The binder covered a patch of β-strands and adjoining loops on the sulfur carrier subunit of molybdopterin synthase from Chloroflexota. Hydrophobic side chains lay on the strands, with acidic and other polar residues around them and a helix contributing an arginine. The binder was an antibody Fv, and its heavy and light chains are each numbered sequentially here. All structures and binding effects described below were computed, and none was measured.

Target sequence: MAIVFVPYALRKYCEDKNIVEISGKTLGELIDNLESRYPGTKAHLLEEGSIKPGVAAVVNHTTTRKGLLEKIDDDSEIHFINAVSGGSI

Starting design: VH: EVQLQQSGPELEKPGASVKISCMASGYTSISKNSNWVKQSNGKSLEWIGNIWLNNGGTRYNQKFKDKATLTVDKSSSTAYMQLKSLTSEDSAVYYCARYERGRGSLLSFDYWGQGTSVTVSS VL: DIVMTQSPATLSVTPGDRVSLSCRASQSLSNGVHWYQQKSHESPRLLIKYNLQTGIPSRFSGSGSGSDFTLSINSVEPEDVGVYYCQNVGEEPITFGSGTKLEIK

The first candidate, heavy Arg59→Ser, was far inferior to the starting design by the score. In CDR-H2, the arginine had rested against the target's His61 and His79. With serine, no reliable complex could be modelled, perhaps because so short a side chain could not reach the two rings.

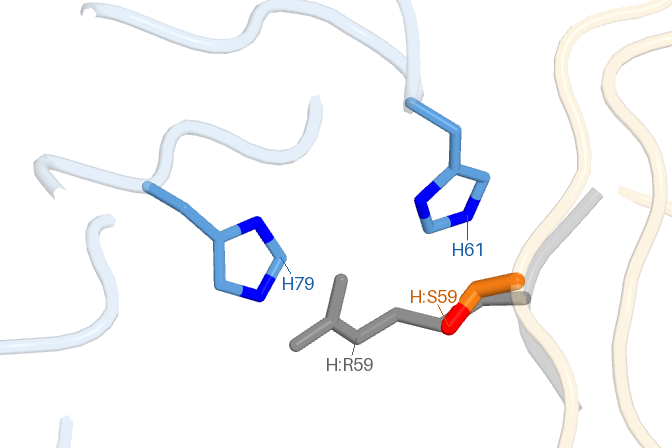
Heavy Arg59→Ser beside target His61 and His79, with the old side chain gray, the new one orange and target residues blue. These views use one predicted model apiece and draw its polar contacts as dashes; a bond that most other predictions lack is treated as absent in the text.

Light Gly90→Asn, in CDR-L3, was predicted to be very harmful. The glycine had only grazed the target's Phe5, Asn18 and Ile19, and the swap left the binding arrangement uncertain. A glycine with few contacts may still matter for the space or backbone shape it allows.

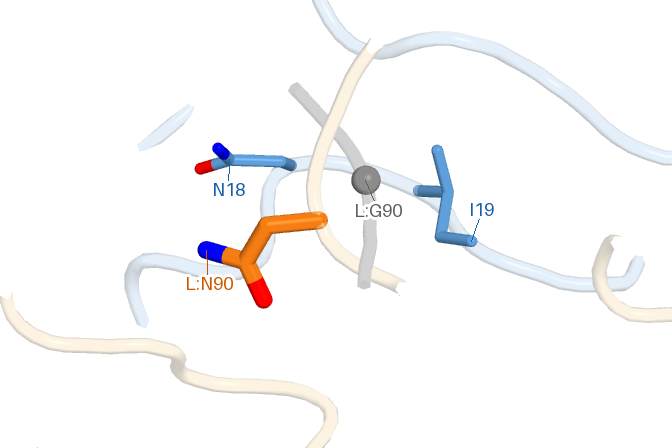
Light Gly90→Asn with target Asn18 and Ile19.

Swapping light Glu92→Ile left the score about level. Isoleucine kept this CDR-L3 position against the target's Phe5 but could not repeat the glutamate's hydrogen bond to His79. Elsewhere, heavy Lys32 gained a salt bridge to target Asp75. The His79 bond appeared replaceable, but with no net gain the starting design stayed.

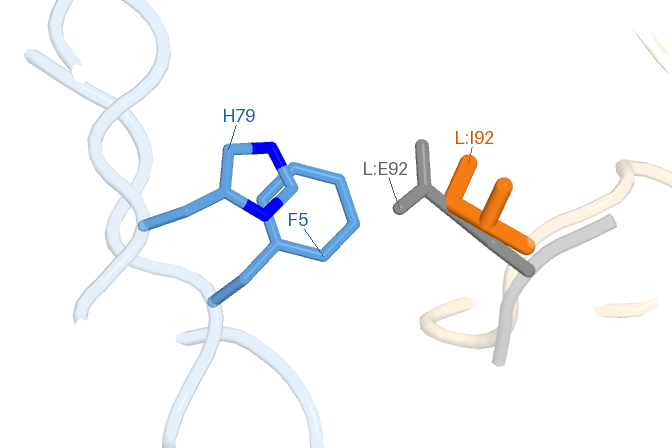
Light Glu92→Ile with target Phe5 and His79.

Light Gly90→Arg proved inferior by the score. Where glycine had made little contact, arginine put a positive charge near the target's Arg11, which lost its salt bridge to light Glu91. Light Glu92 also lost its bond to target His79 and approached the like-charged Glu77, although heavy Arg101 gained a salt bridge to target Asp75. Repulsion probably contributed, but the neutral asparagine had fared even worse, suggesting little tolerance for added side chains here.

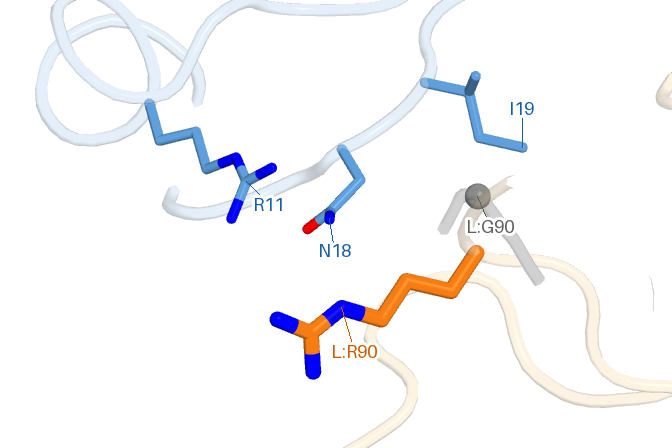
Light Gly90→Arg with target Arg11, Asn18 and Ile19.

The prediction for heavy Gly57→Leu was strongly harmful. This CDR-H2 glycine had brushed the target's Asn60 and His61, whereas the leucine candidate yielded no dependable model of the complex. Crowding or a strained loop could have been responsible.

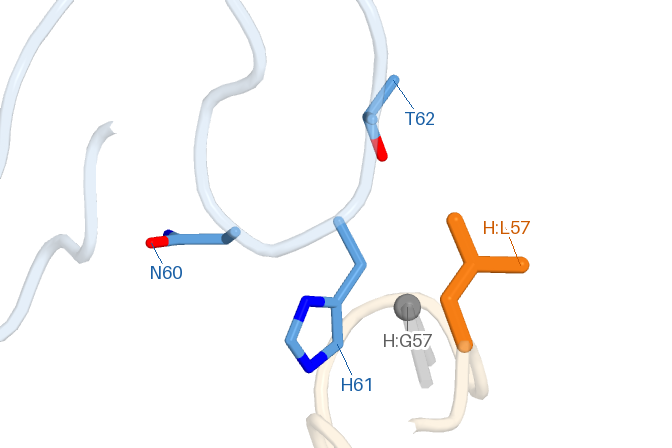
Heavy Gly57→Leu with target Asn60, His61 and Thr62.

Heavy Arg59→Asn was inferior by the score, though less severely than the serine swap. Again the antibody could not be placed with confidence. Both results suggested that arginine's long reach toward the target's His61 and His79 was hard to replace with a short polar group.

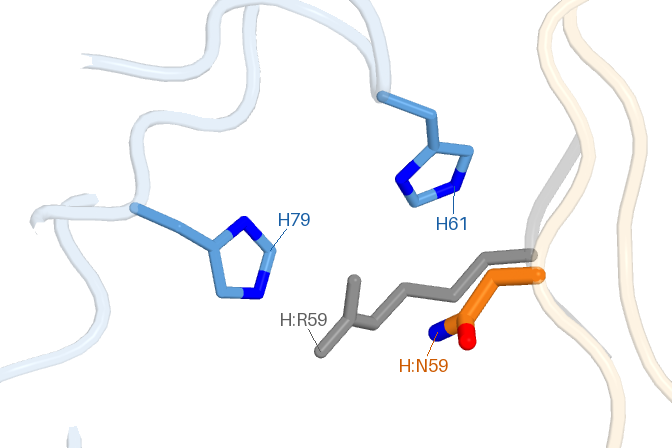
Heavy Arg59→Asn with target His61 and His79.

Heavy Asn33→Tyr, in CDR-H1, was predicted to be helpful and became the best design so far. Asparagine had made a hydrogen bond to the target's Glu77. Tyrosine bonded to Asn60 instead and lay against Asn60, His61, Ser76 and Glu77. Its broad ring and polar tip apparently suited this polar surface enough to offset two costs: heavy Trp52 lost contact with target Ser76, and light Glu92 came near the negative charge of target Glu77.

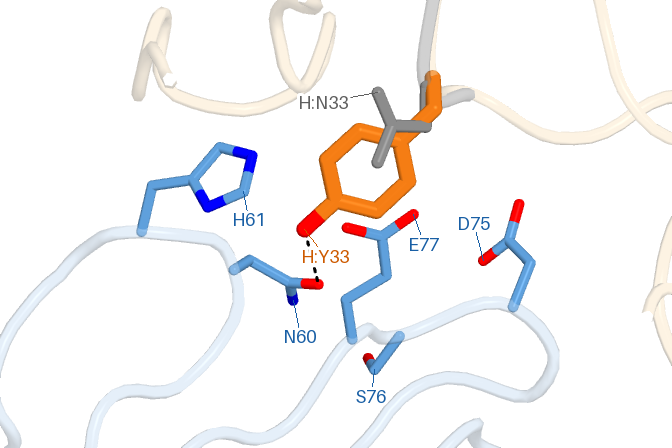
Heavy Asn33→Tyr with target Asn60, His61, Asp75, Ser76 and Glu77.

On that background, light Asn31→Tyr was far inferior by the score. The CDR-L1 asparagine had touched the target's Lys17 and hydrogen-bonded to the backbone of Asn18 and Ile19. Tyrosine gave no trustworthy bound structure. A compact amide can fit closely against exposed backbone, and the ring was probably too bulky to do the same.

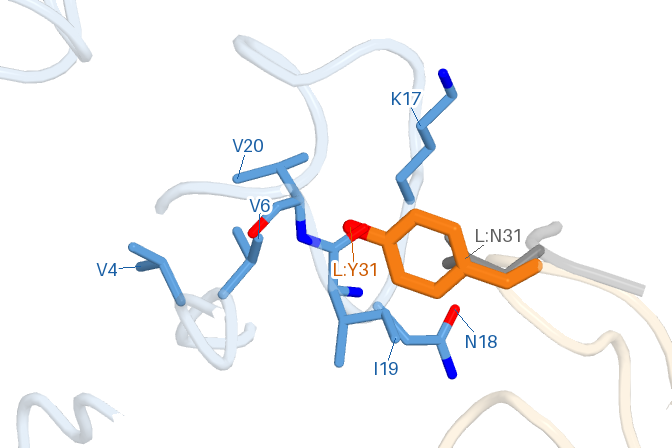
Light Asn31→Tyr, laid onto the earlier design's pose, with nearby target residues including Lys17, Asn18 and Ile19.

The candidate with heavy Leu107→Arg was superior by the score, and this CDR-H3 swap was carried forward alongside heavy Tyr33. Leucine had sat against the target's Ile3, Phe5 and Ile19. Arginine kept the Phe5 contact and added a salt bridge to Glu77, while the close approach of light Glu92 to that target acid disappeared. With a hydrocarbon stem and a charged tip, arginine seemed well matched to a spot where hydrophobic surface bordered a carboxylate.

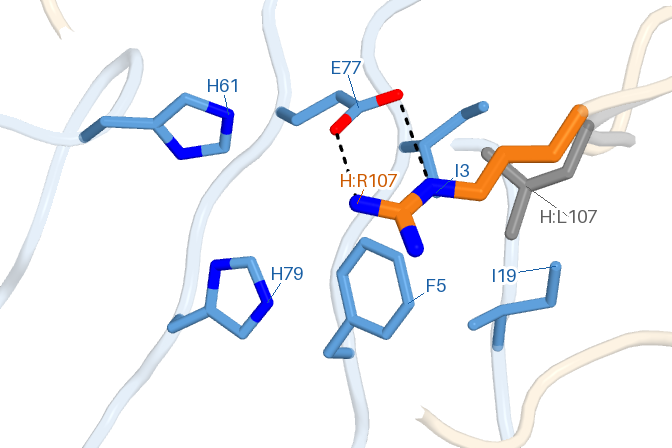
Heavy Leu107→Arg with target residues including Ile3, Phe5, Ile19 and Glu77.

Light Tyr50→Gln was predicted to be harmless but no improvement, and was not kept. The CDR-L2 tyrosine had only skimmed the target's Lys17, and glutamine made no consistent contact, so there was probably little to lose.

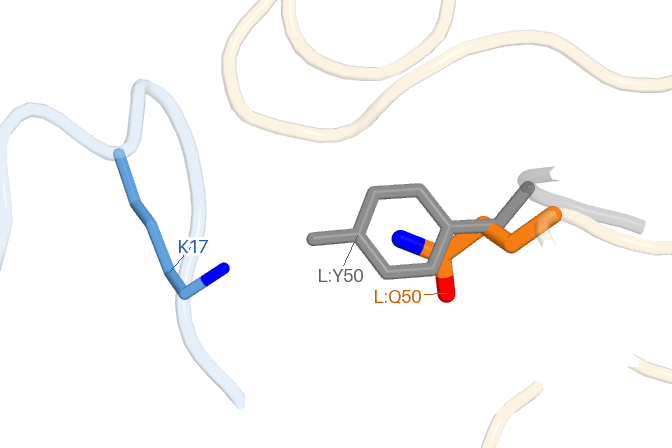
Light Tyr50→Gln with target Lys17.

Heavy Tyr33→Ser came out inferior to the best design so far by the score. Serine had no lasting hold on the target, giving up the hydrogen bond to Asn60 and the packing against Asn60, His61 and Glu77. Heavy Trp52 also lost contact with target Asp73. Heavy Lys32 gained salt bridges to target Asp73 and Asp75, and heavy Asn50 settled against target His61, but these apparently could not make up for the ring.

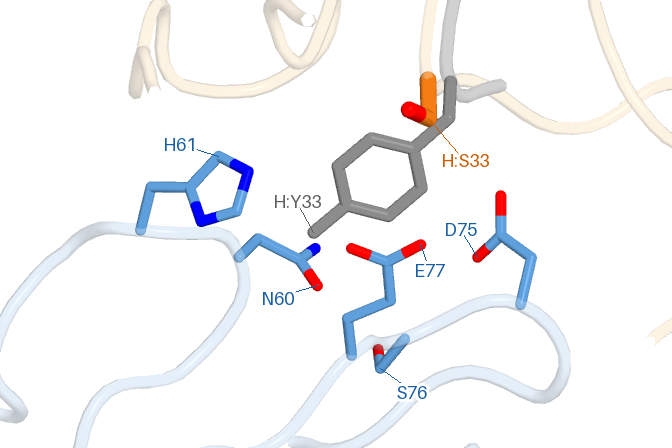
Heavy Tyr33→Ser with target Asn60, His61, Asp75, Ser76 and Glu77.

At the same position, heavy Tyr33→Arg was predicted to be very harmful. Arginine exchanged the tyrosine's contacts with target Asn60 and His61 for a hydrogen bond to the Asp75 backbone and a salt bridge to Glu77. Meanwhile, heavy Arg107 lost its salt bridge to that glutamate, heavy Tyr99 lost its hydrogen bond to it, and heavy Gly104 lost a backbone bond to target Glu21. The new arginine seemed to compete for an acid that already had partners.

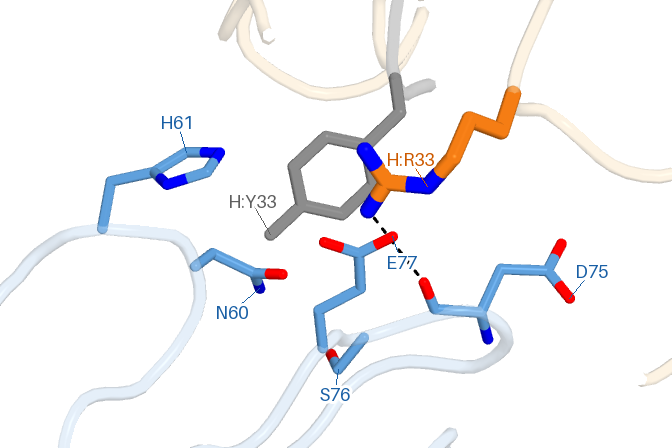
Heavy Tyr33→Arg with target Asn60, His61, Asp75, Ser76 and Glu77.

With heavy Thr58→Gln, the score was essentially unchanged, and threonine stayed. Both side chains made only marginal contact with the target's His61, consistent with a peripheral role for this CDR-H2 position.

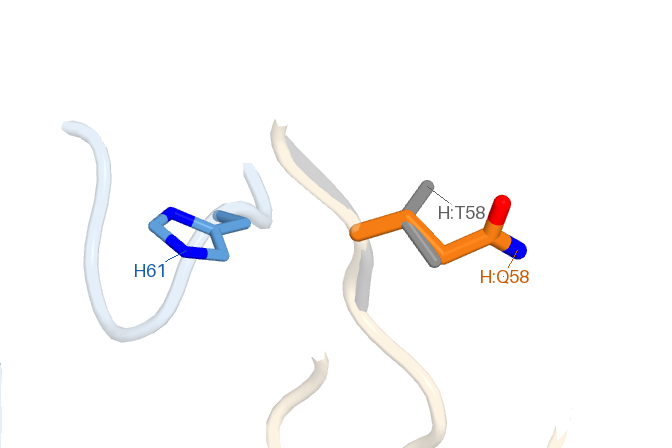
Heavy Thr58→Gln with target His61.

Heavy Arg107→Ala was markedly inferior by the score. Alanine surrendered both the packing on target Phe5 and the salt bridge to Glu77, and scarcely reached Ile3 and Ile19. A hydrogen bond gained between heavy Asn55 and the backbone of target Asn60 did not compensate. Read together, leucine, arginine and alanine suggested that this position needed bulk and benefited further from a positive charge.

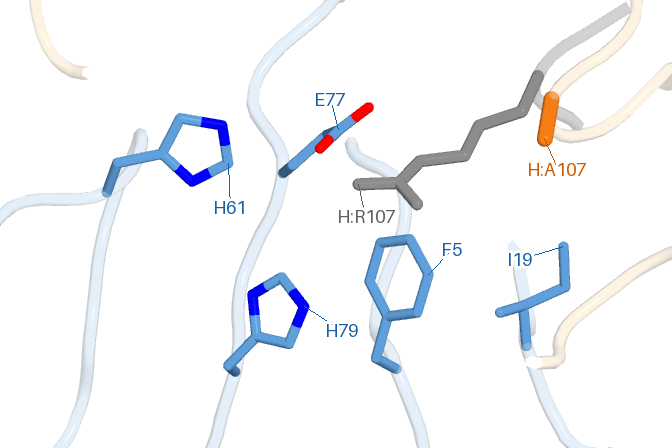
Heavy Arg107→Ala with target residues including Phe5, Ile19 and Glu77.

Heavy Trp52→Asn, in CDR-H2, was predicted to be harmful. Tryptophan had covered the target's Asn60, Asp73 and Asp75, while asparagine retained only a faint contact with Asn60. Heavy Tyr99 also lost its bond to target Glu77. New hydrogen bonds from heavy Asn55 to the target's Asn60 backbone and from heavy Arg59 to target His79 seemed too little to repay the lost coverage.

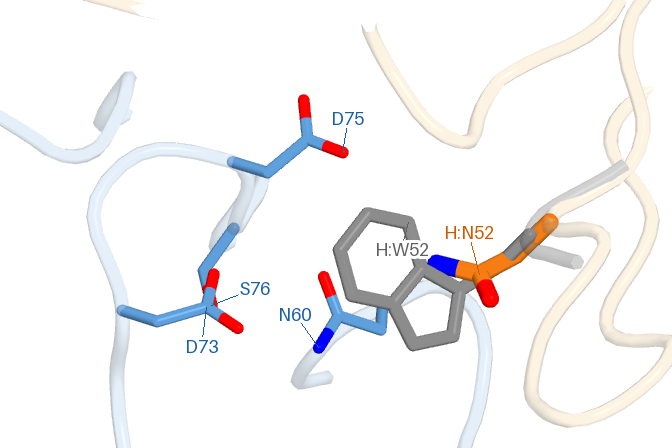
Heavy Trp52→Asn with target Asn60, Asp73, Asp75 and Ser76.

Heavy Trp52→Tyr was superior by the score and was kept. Like tryptophan, tyrosine lay against the target's Asn60 and Asp75, but it also hydrogen-bonded to Asp73 and Asp75. Heavy Asn55 gained the bond to the target's Asn60 backbone, and heavy Ser105 a backbone bond to target Glu21. Since the Asn55 bond had also appeared with asparagine at this position, the likelier advantage was an aromatic ring carrying a hydroxyl able to engage the acidic loop.

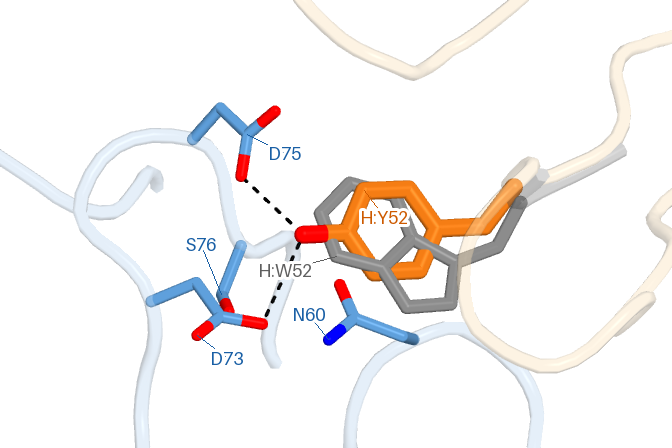
Heavy Trp52→Tyr with target Asn60, Asp73, Asp75 and Ser76.

The best design overall therefore carried heavy Asn33→Tyr/Trp52→Tyr/Leu107→Arg, with the light chain unchanged. It was far superior to the starting design by the score, and its interface was predicted with confidence.

Final design: VH: EVQLQQSGPELEKPGASVKISCMASGYTSISKYSNWVKQSNGKSLEWIGNIYLNNGGTRYNQKFKDKATLTVDKSSSTAYMQLKSLTSEDSAVYYCARYERGRGSLRSFDYWGQGTSVTVSS VL: DIVMTQSPATLSVTPGDRVSLSCRASQSLSNGVHWYQQKSHESPRLLIKYNLQTGIPSRFSGSGSGSDFTLSINSVEPEDVGVYYCQNVGEEPITFGSGTKLEIK

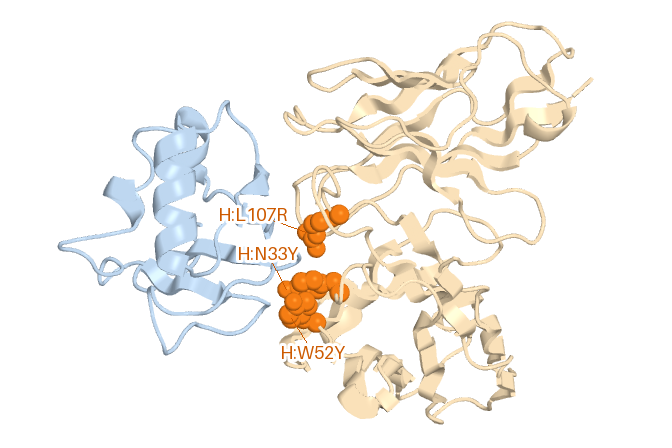
The whole final complex, with the target pale blue, the binder pale orange and the side chains that differ from the start as orange spheres.

For this target, the predictions favored tyrosines at heavy 33 and 52, combining ring packing with hydrogen bonds around the target's Asn60, His61 and the acidic stretch from Asp73 to Glu77. They favored arginine at heavy 107, linking target Ile3 and Phe5 to Glu77, and at heavy 59, against the target's two histidines. On the light chain, they favored Asn31 against the backbone of target Asn18 and Ile19. The modelled interface also included salt bridges from light Glu91 to target Arg11 and from heavy Arg101 to target Asp74 and Asp75, though neither position was itself swapped. Light 50, light 92 and heavy 58 each tolerated the one alternative tried.

The predictions disfavored replacing the glycines at light 90 and heavy 57, putting a bulky ring at light 31, and shortening heavy 33, 52, 59 or 107 to small side chains. Positive charge was favored where it added a partner for target Glu77, but not where it displaced that residue's existing partners or approached target Arg11.